Interviewer: What is the target?

Designer: It is uL10, a protein of the bacterial large ribosomal subunit, and the binder is a nanobody. All structures and binding outcomes here are computed, not measured.

Interviewer: The target sequence is: MLLTRENKTQKIEELTKLFSSSGAVVVSNYSKLSATEITDLRKQLNGQGIKLVVAKNSLVKIVLEKLARSMPEGILDQPIAIAFGADEVETSKILYEFSKANENLKILGGIVNSENTNAAQIKALALLPGRDELYAKVVGSIAAPISGFVNVVGGNLRGLVSVLGQYQSKIK

The starting nanobody, numbered sequentially rather than by an antibody scheme, is: QVQLVESGGGLVQAGGSLRLSCAASGFTFDIAYMYWYRQAPGKEREWVAAINFNGGSTEYADSVKGRFTISRDNAKNTVYLQMNSLKPEDTAVYYCYVLELFDYWGQGTQVTVSA

Predicted complex (target, then binder):
């Protein structure tokens, strides 16, 4: 046992708090990153209030079981770093942009708004406009209700694309 | 709780050598990246060396490359910094640091290099 029973309990409590209070949890394999690369990633994330942690996978499994949650198969069978953020778009953008610049970071997936999310969905979130950028675009050019657009961005990307396509075909 | 305890500092003549140790506890050592930093009087803390979780990759600041060697022993939960060809400019408090759930720093060990 590398941890005492008391230390293990404290780690579980802290991880449980992070998982419970975060709107976005993004999991990446960090094992090929150099020490300076992971430090740079952590600094970028901390600048936006996003916490990056490295924890033993057995502790993460205990925390997920305690919260009655799971992760996709295979994620917890490799070395992982976990980013905990409030905003799913902002969190996904920083990790995705880092992974584009550095092939040694591999995004594995996560939990967004209490739902399991795969790596492709994290990429899709990273490509969305930020909240401020989205508000500026909607206010400056109104062709659909603002509330409908905001609700769909949080849920069904395929549905949004279909609605916009139908709207465009109706406009002449 | 995480503990990082540095040892092996002291007074040494320029050109001499010292070996620093950092004994670690309270976290899973074999998944953690380990770092040495130093802080000279009146200066900001600066990075010196780093080692990945299994020792397969090491990195050094340009000012110490070729003179310092970082290593780790995961069976003993210990990180080492072998400092050779010491210069007066290497005089500083040396800190062990780990990236884990939170930022954890050791208490530091003083290294003084006399001319």
């Amino acid at each position: 046992m590398l941890l005492t029973r008391e230390n293990k309990t404290q780690k579980i409590e802290e991880l449980t708090k992070l998982f419970s209070s975060s709107g976005a949890v993004v999991v990446s394999n960090y094992s090929k990153l150099s020490a300076t690369e992971i430090t740079d990633l952590r600094k970028q994330l901390n600048g936006q209030g996003i916490k990056l942690v490295v924890a033993k996978n057995s502790l993460v499994k205990i925390v997920l079981e305690k919260l009655a949650r799971s992760m996709p198969e295979g994620i917890l069978d490799q070395p992982i770093a976990i980013a905990f953020g409030a905003d799913e778009v902002e969190t996904s953008k920083i990790l995705y942009e880092f992974s584009k610049a550095n092939e040694n970071l591999k995004i594995l997936g996560g939990i967004v708004n209490s739902e399991n999310t795969n790596a492709a969905q994290i990429k899709a979130l990273a490509l969305l406009p930020g909240r401020d950028e989205l508000y500026a675009k909607v206010v400056g050019s109104i062709a659909a209700p603002i509330s409908g657009f905001v609700n769909v961005v949080g849920g069904n990307l395929r549905g949004l694309v279909s609605v916009l396509g139908q709207y465009q075909s109706k406009i002449k | 709780q995480v503990q990082l305890v540095e040892s092996g500092g002291g007074l040494v003549q320029a050109g001499g050598s010292l070996r620093l140790s950092c004994a670690a506890s309270g976290f899973t050592f074999d998944i953690a990246y380990m770092y040495w930093y130093r802080q000279a009087p009146g200066k900001e803390r600066e990075w010196v060396a780093a080692i990945n979780f299994n020792g397969g990759s090491t990195e050094y600041a340009d000012s110490v490359k070729g003179r310092f060697t970082i290593s780790r022993d995961n069976a003993k939960n210990t990180v080492y910094l072998q400092m050779n060809s010491l210069k007066p400019e290497d005089t500083a408090v040396y800190y062990c640091y780990v990236l884990e759930l939170f930022d954890y720093w050791g208490q530091g060990t003083q290294v003084t290099v006399s001319a």

Where is the site?

Designer: It spans the target's helical stretches N7 to L15 and A35 to R42, strand residue V53, and loop residues including Y30, S31, S34 and V54 to K56.

Interviewer: How does D30W, in the binder's CDR1, affect complex formation?

Designer: It is predicted to be disfavoured. D30 has no steady target contact, and the tryptophan mutant has no reliable pose, so contacts cannot explain the loss.

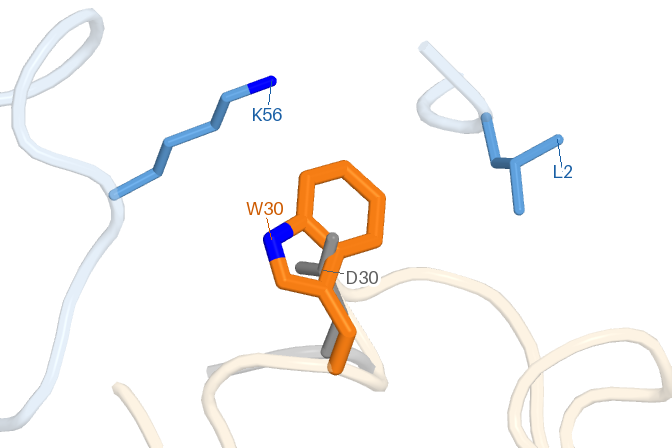
D30W near target L2 and K56, with the old side chain gray, the new one orange and target residues blue. In every panel, a dashed line is a polar contact in that particular model; the text goes by what most predictions agree on, which may be fewer bonds.

Interviewer: Does the CDR3 mutant L101I bind more tightly than the current lead?

Designer: No, predicted binding is essentially unchanged. Leucine lies against target E14 and V53, with a backbone hydrogen bond to K51. Isoleucine meets K11 and L15 instead, apparently an even trade.

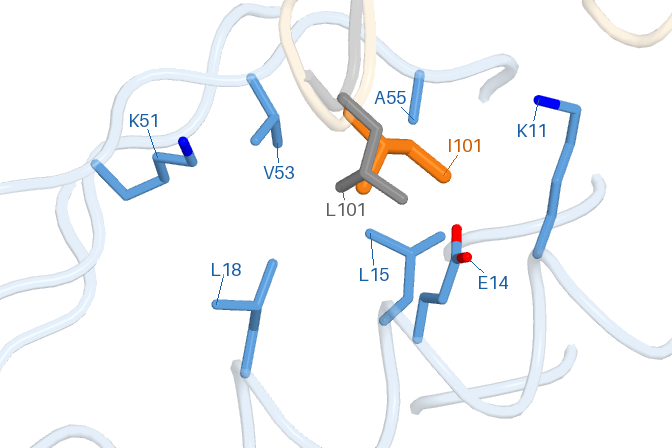
L101I with target K11, E14, L15, K51 and V53.

Interviewer: Is D103Y, also in CDR3, a better binder?

Designer: No, it is predicted to be poorer, and its placement is uncertain. Aspartate forms a salt bridge with target R42, which a neutral tyrosine cannot replace.

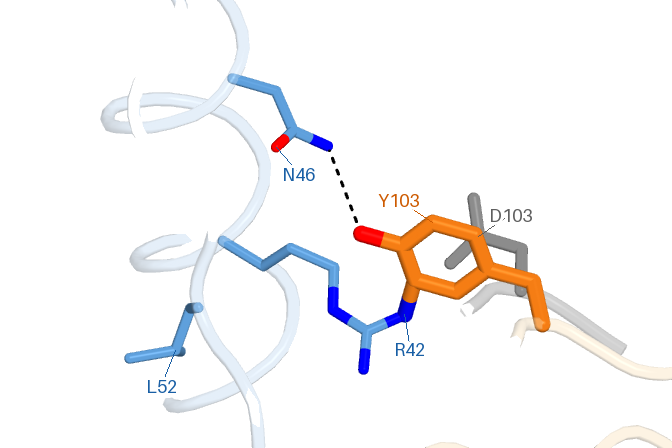
D103Y with target R42, N46 and L52.

Interviewer: Would Y35T with F102A bind any differently?

Designer: Yes, more weakly in the prediction, with no dependable pose. In CDR1, Y35 hydrogen-bonds to target T39 and the A35 backbone, while in CDR3, F102 rests on E14 and K51. Both replacements are much smaller, and either could be responsible.

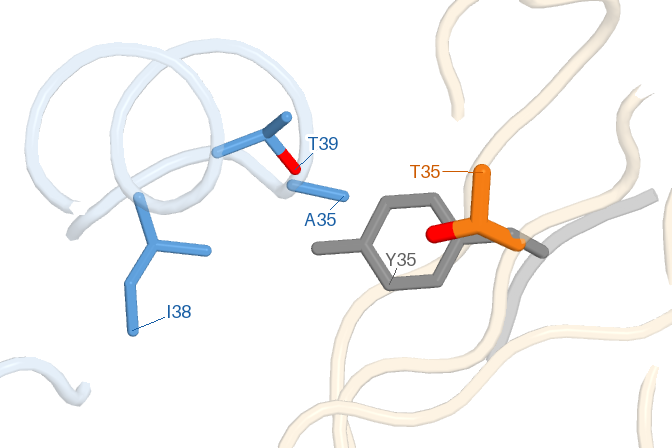
Y35T with target A35, I38 and T39.

Interviewer: Which binds more strongly, the CDR2 mutant E59S or the current lead?

Designer: The lead is predicted to be far stronger, and the mutant finds no convincing pose. E59 hydrogen-bonds to target S34 and T36 and to the backbone of A35 and T36. A carboxylate suits the exposed amides at the start of a helix, and serine is probably too short to reach them.

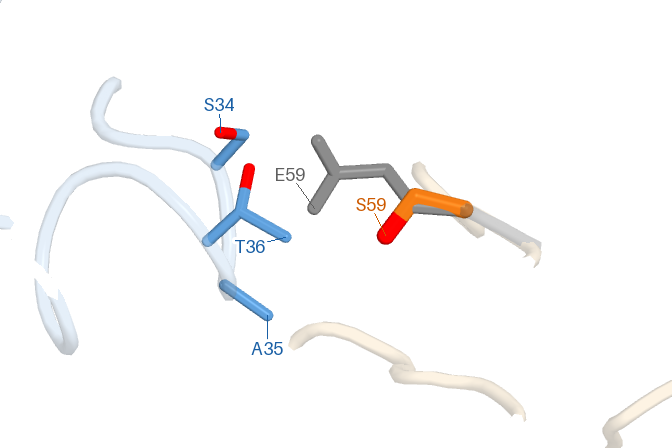
E59S, laid onto the earlier design's pose, with target S34, A35 and T36.

Interviewer: What is F53L, in CDR2, likely to do to binding?

Designer: Next to nothing, as modelled. Phenylalanine touches target S31, and leucine touches both S31 and Y30, so a ring seems unnecessary.

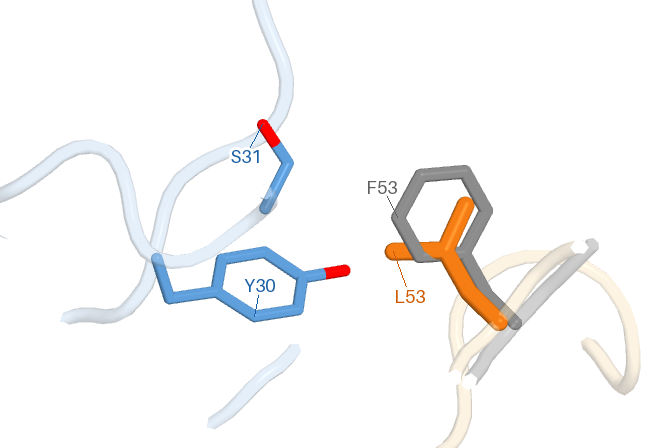
F53L with target Y30 and S31.

Interviewer: What effect does D30E have on complex formation?

Designer: It is predicted to leave it about the same. Glutamate keeps the charge and only grazes target K56, while binder Y97 gains a hydrogen bond to R42. The starting design remains the lead.

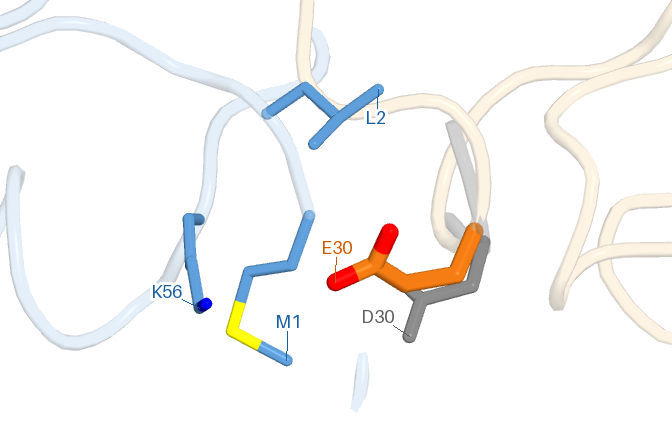
D30E with target M1, L2 and K56.

Interviewer: Does D30I with I31M bind more tightly?

Designer: No, predicted binding is far weaker, without a reliable pose. Binder I31 nestles against target V54, A55 and K56, and its backbone hydrogen-bonds to Y30. Flexible methionine may fit there poorly, or losing the neighbouring acid may hurt, but the pair cannot tell us which.

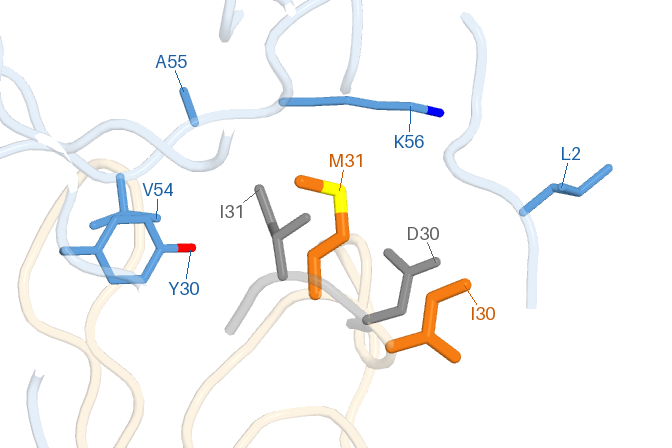
D30I and I31M with target Y30, V54, A55 and K56.

Interviewer: Is Y33F, in CDR1, a better binder?

Designer: Yes, it is predicted to be better, and it becomes the current lead. The ring keeps its contacts with target Y30, S34, A35 and I38 but gives up hydrogen bonds to the backbone of Y30 and L33. Perhaps those bonds do not repay the cost of stripping water from the hydroxyl. Binder F53 also gains contact with target Y30.

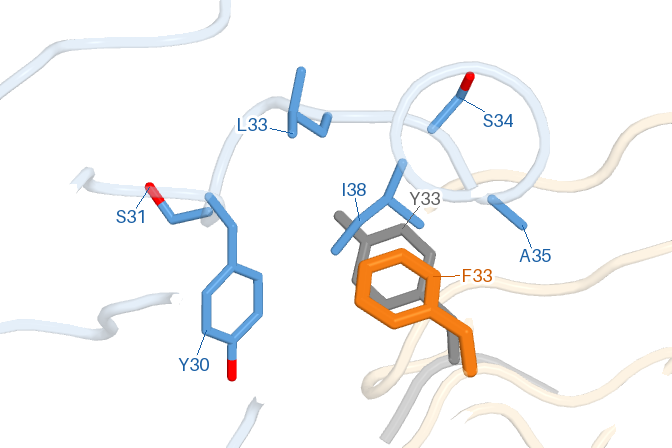
Y33F with target Y30, L33, S34, A35 and I38.

Interviewer: Would Y35D change binding?

Designer: Yes, it is predicted to be far weaker, with no trustworthy pose. Tyrosine covers target A35 and reaches T39, and a short, charged aspartate probably does neither.

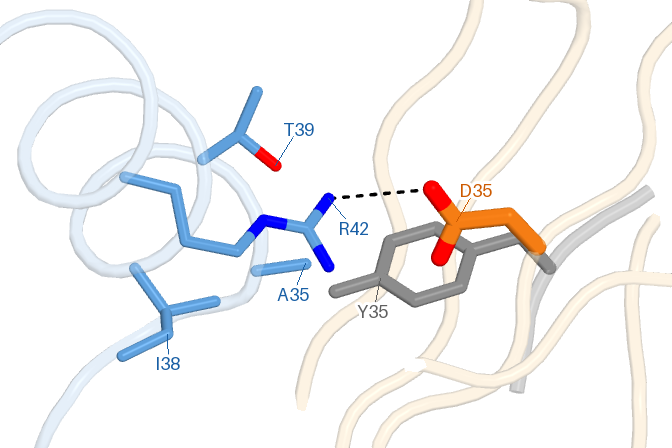
Y35D with target A35, I38, T39 and R42.

Interviewer: How does T28D with L101F rank against the current lead?

Designer: The mutant is predicted to be far stronger and takes over as lead. In CDR1, T28 only brushes target L3 and K56, whereas D28 forms a salt bridge with K11 and lies against K56. F101 keeps leucine's contacts with E14 and V53, adds K11, L15 and A55, and makes a backbone hydrogen bond with V54 in place of K51. Binder D30 now pairs with K56 too. Charge matching and fuller packing may both contribute.

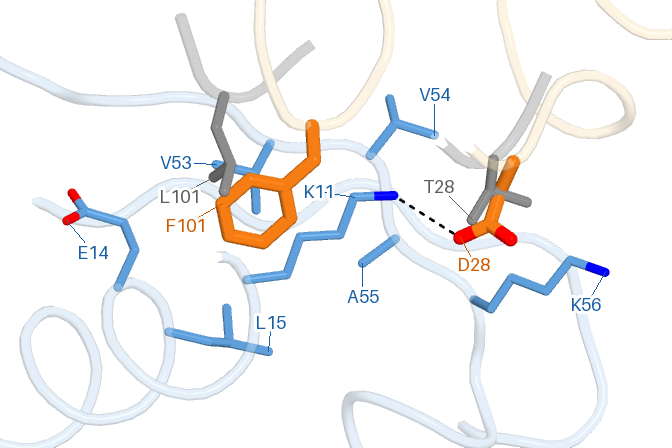
T28D and L101F with target K11, E14, L15, V53, V54, A55 and K56.

Interviewer: What is F101I likely to do?

Designer: Diminish binding greatly, by prediction. Isoleucine still touches target K11, E14, L15 and V53, but loses A55, and the backbone bond shifts from V54 to K51. Since D28 is still present, the ring evidently matters, probably filling space that neither leucine nor isoleucine can.

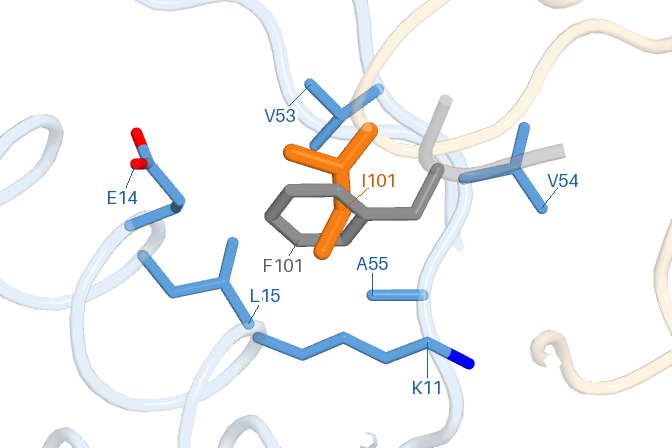
F101I with target K11, E14, L15, V53, V54 and A55.

Interviewer: How do the CDR3 substitutions L99M and F102Y together affect complex formation?

Designer: It is predicted to be disfavoured. Position 99 keeps target R42 but trades I38 for T39. F102 rests on Q10 and K11 in the lead, whereas tyrosine has no steady contact. Neighbouring F101 also loses A55 and its bond to V54, suggesting the loop shifts.

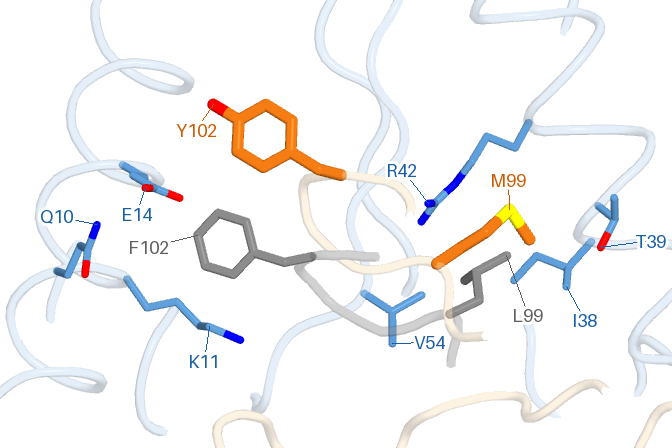
L99M and F102Y with target Q10, K11, I38, T39 and R42.

Interviewer: Does L99M alone bind more tightly?

Designer: No, predicted binding is essentially unchanged. Methionine, like leucine, lies against target I38 and R42. That points to F102Y as the cause of the previous loss, at least alongside M99.

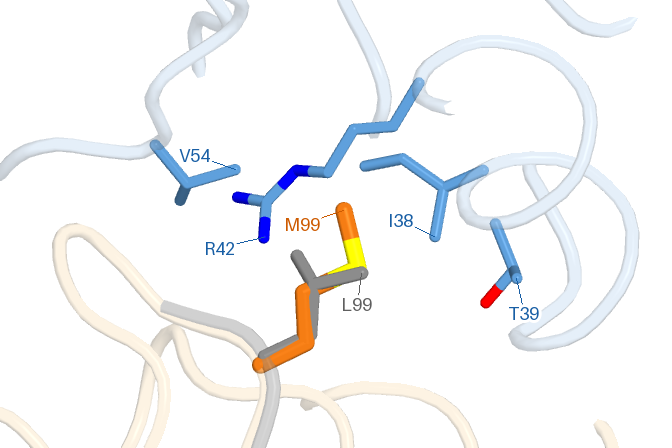
L99M with target I38, T39, R42 and V54.

Interviewer: Is M34A with L99M a better binder?

Designer: Yes, it is predicted to be better, and both are kept. M99 again meets target I38 and R42, while CDR1 position 34 has no steady target contact as either residue. Because L99M alone is neutral, M34A seems to make the difference, perhaps by letting the loops settle. Binder I31 regains its backbone bond to target Y30, and binder N52 gains contact with S34.

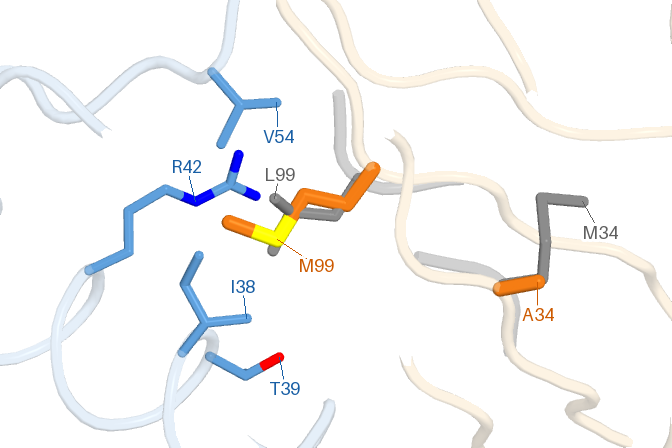
M34A and L99M with target I38, T39, R42 and V54.

Interviewer: Which design is best overall?

Designer: That one, carrying T28D, Y33F, M34A, L99M and L101F. It has a confidently modelled interface and is predicted to bind far better than the start.

Its sequence is: QVQLVESGGGLVQAGGSLRLSCAASGFDFDIAFAYWYRQAPGKEREWVAAINFNGGSTEYADSVKGRFTISRDNAKNTVYLQMNSLKPEDTAVYYCYVMEFFDYWGQGTQVTVSA

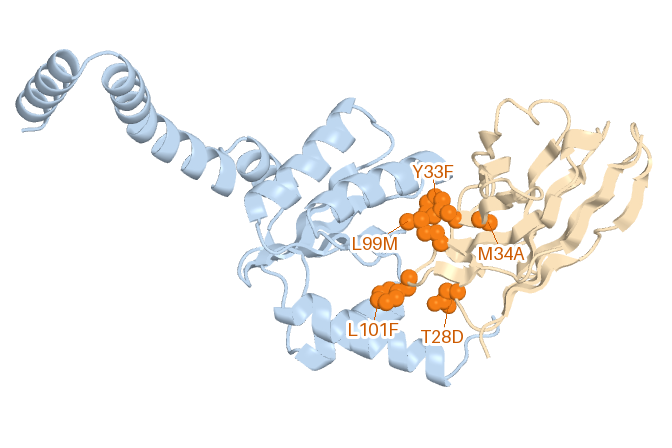
The final complex, with the target pale blue, the binder pale orange and side chains that differ from the start as orange spheres.

Interviewer: What does this target want from a binder?

Designer: The predictions favour acids facing its basic residues: D28 and E100 at target K11, D30 at K56, and D103 at R42. They favour E59 at the helix start around target T36, and Y35 reaching T39. Phenylalanine suits binder position 101, between target L15, V53 and A55, and position 33, beside I38. Alanine appears helpful at binder 34, while 53 takes phenylalanine or leucine and 99 takes leucine or methionine. They argue against shortening binder residues 35 or 59, losing the acid at 103, putting tryptophan at 30 or replacing the ring at 101 with an aliphatic chain, and probably against a hydroxyl on the ring at 102.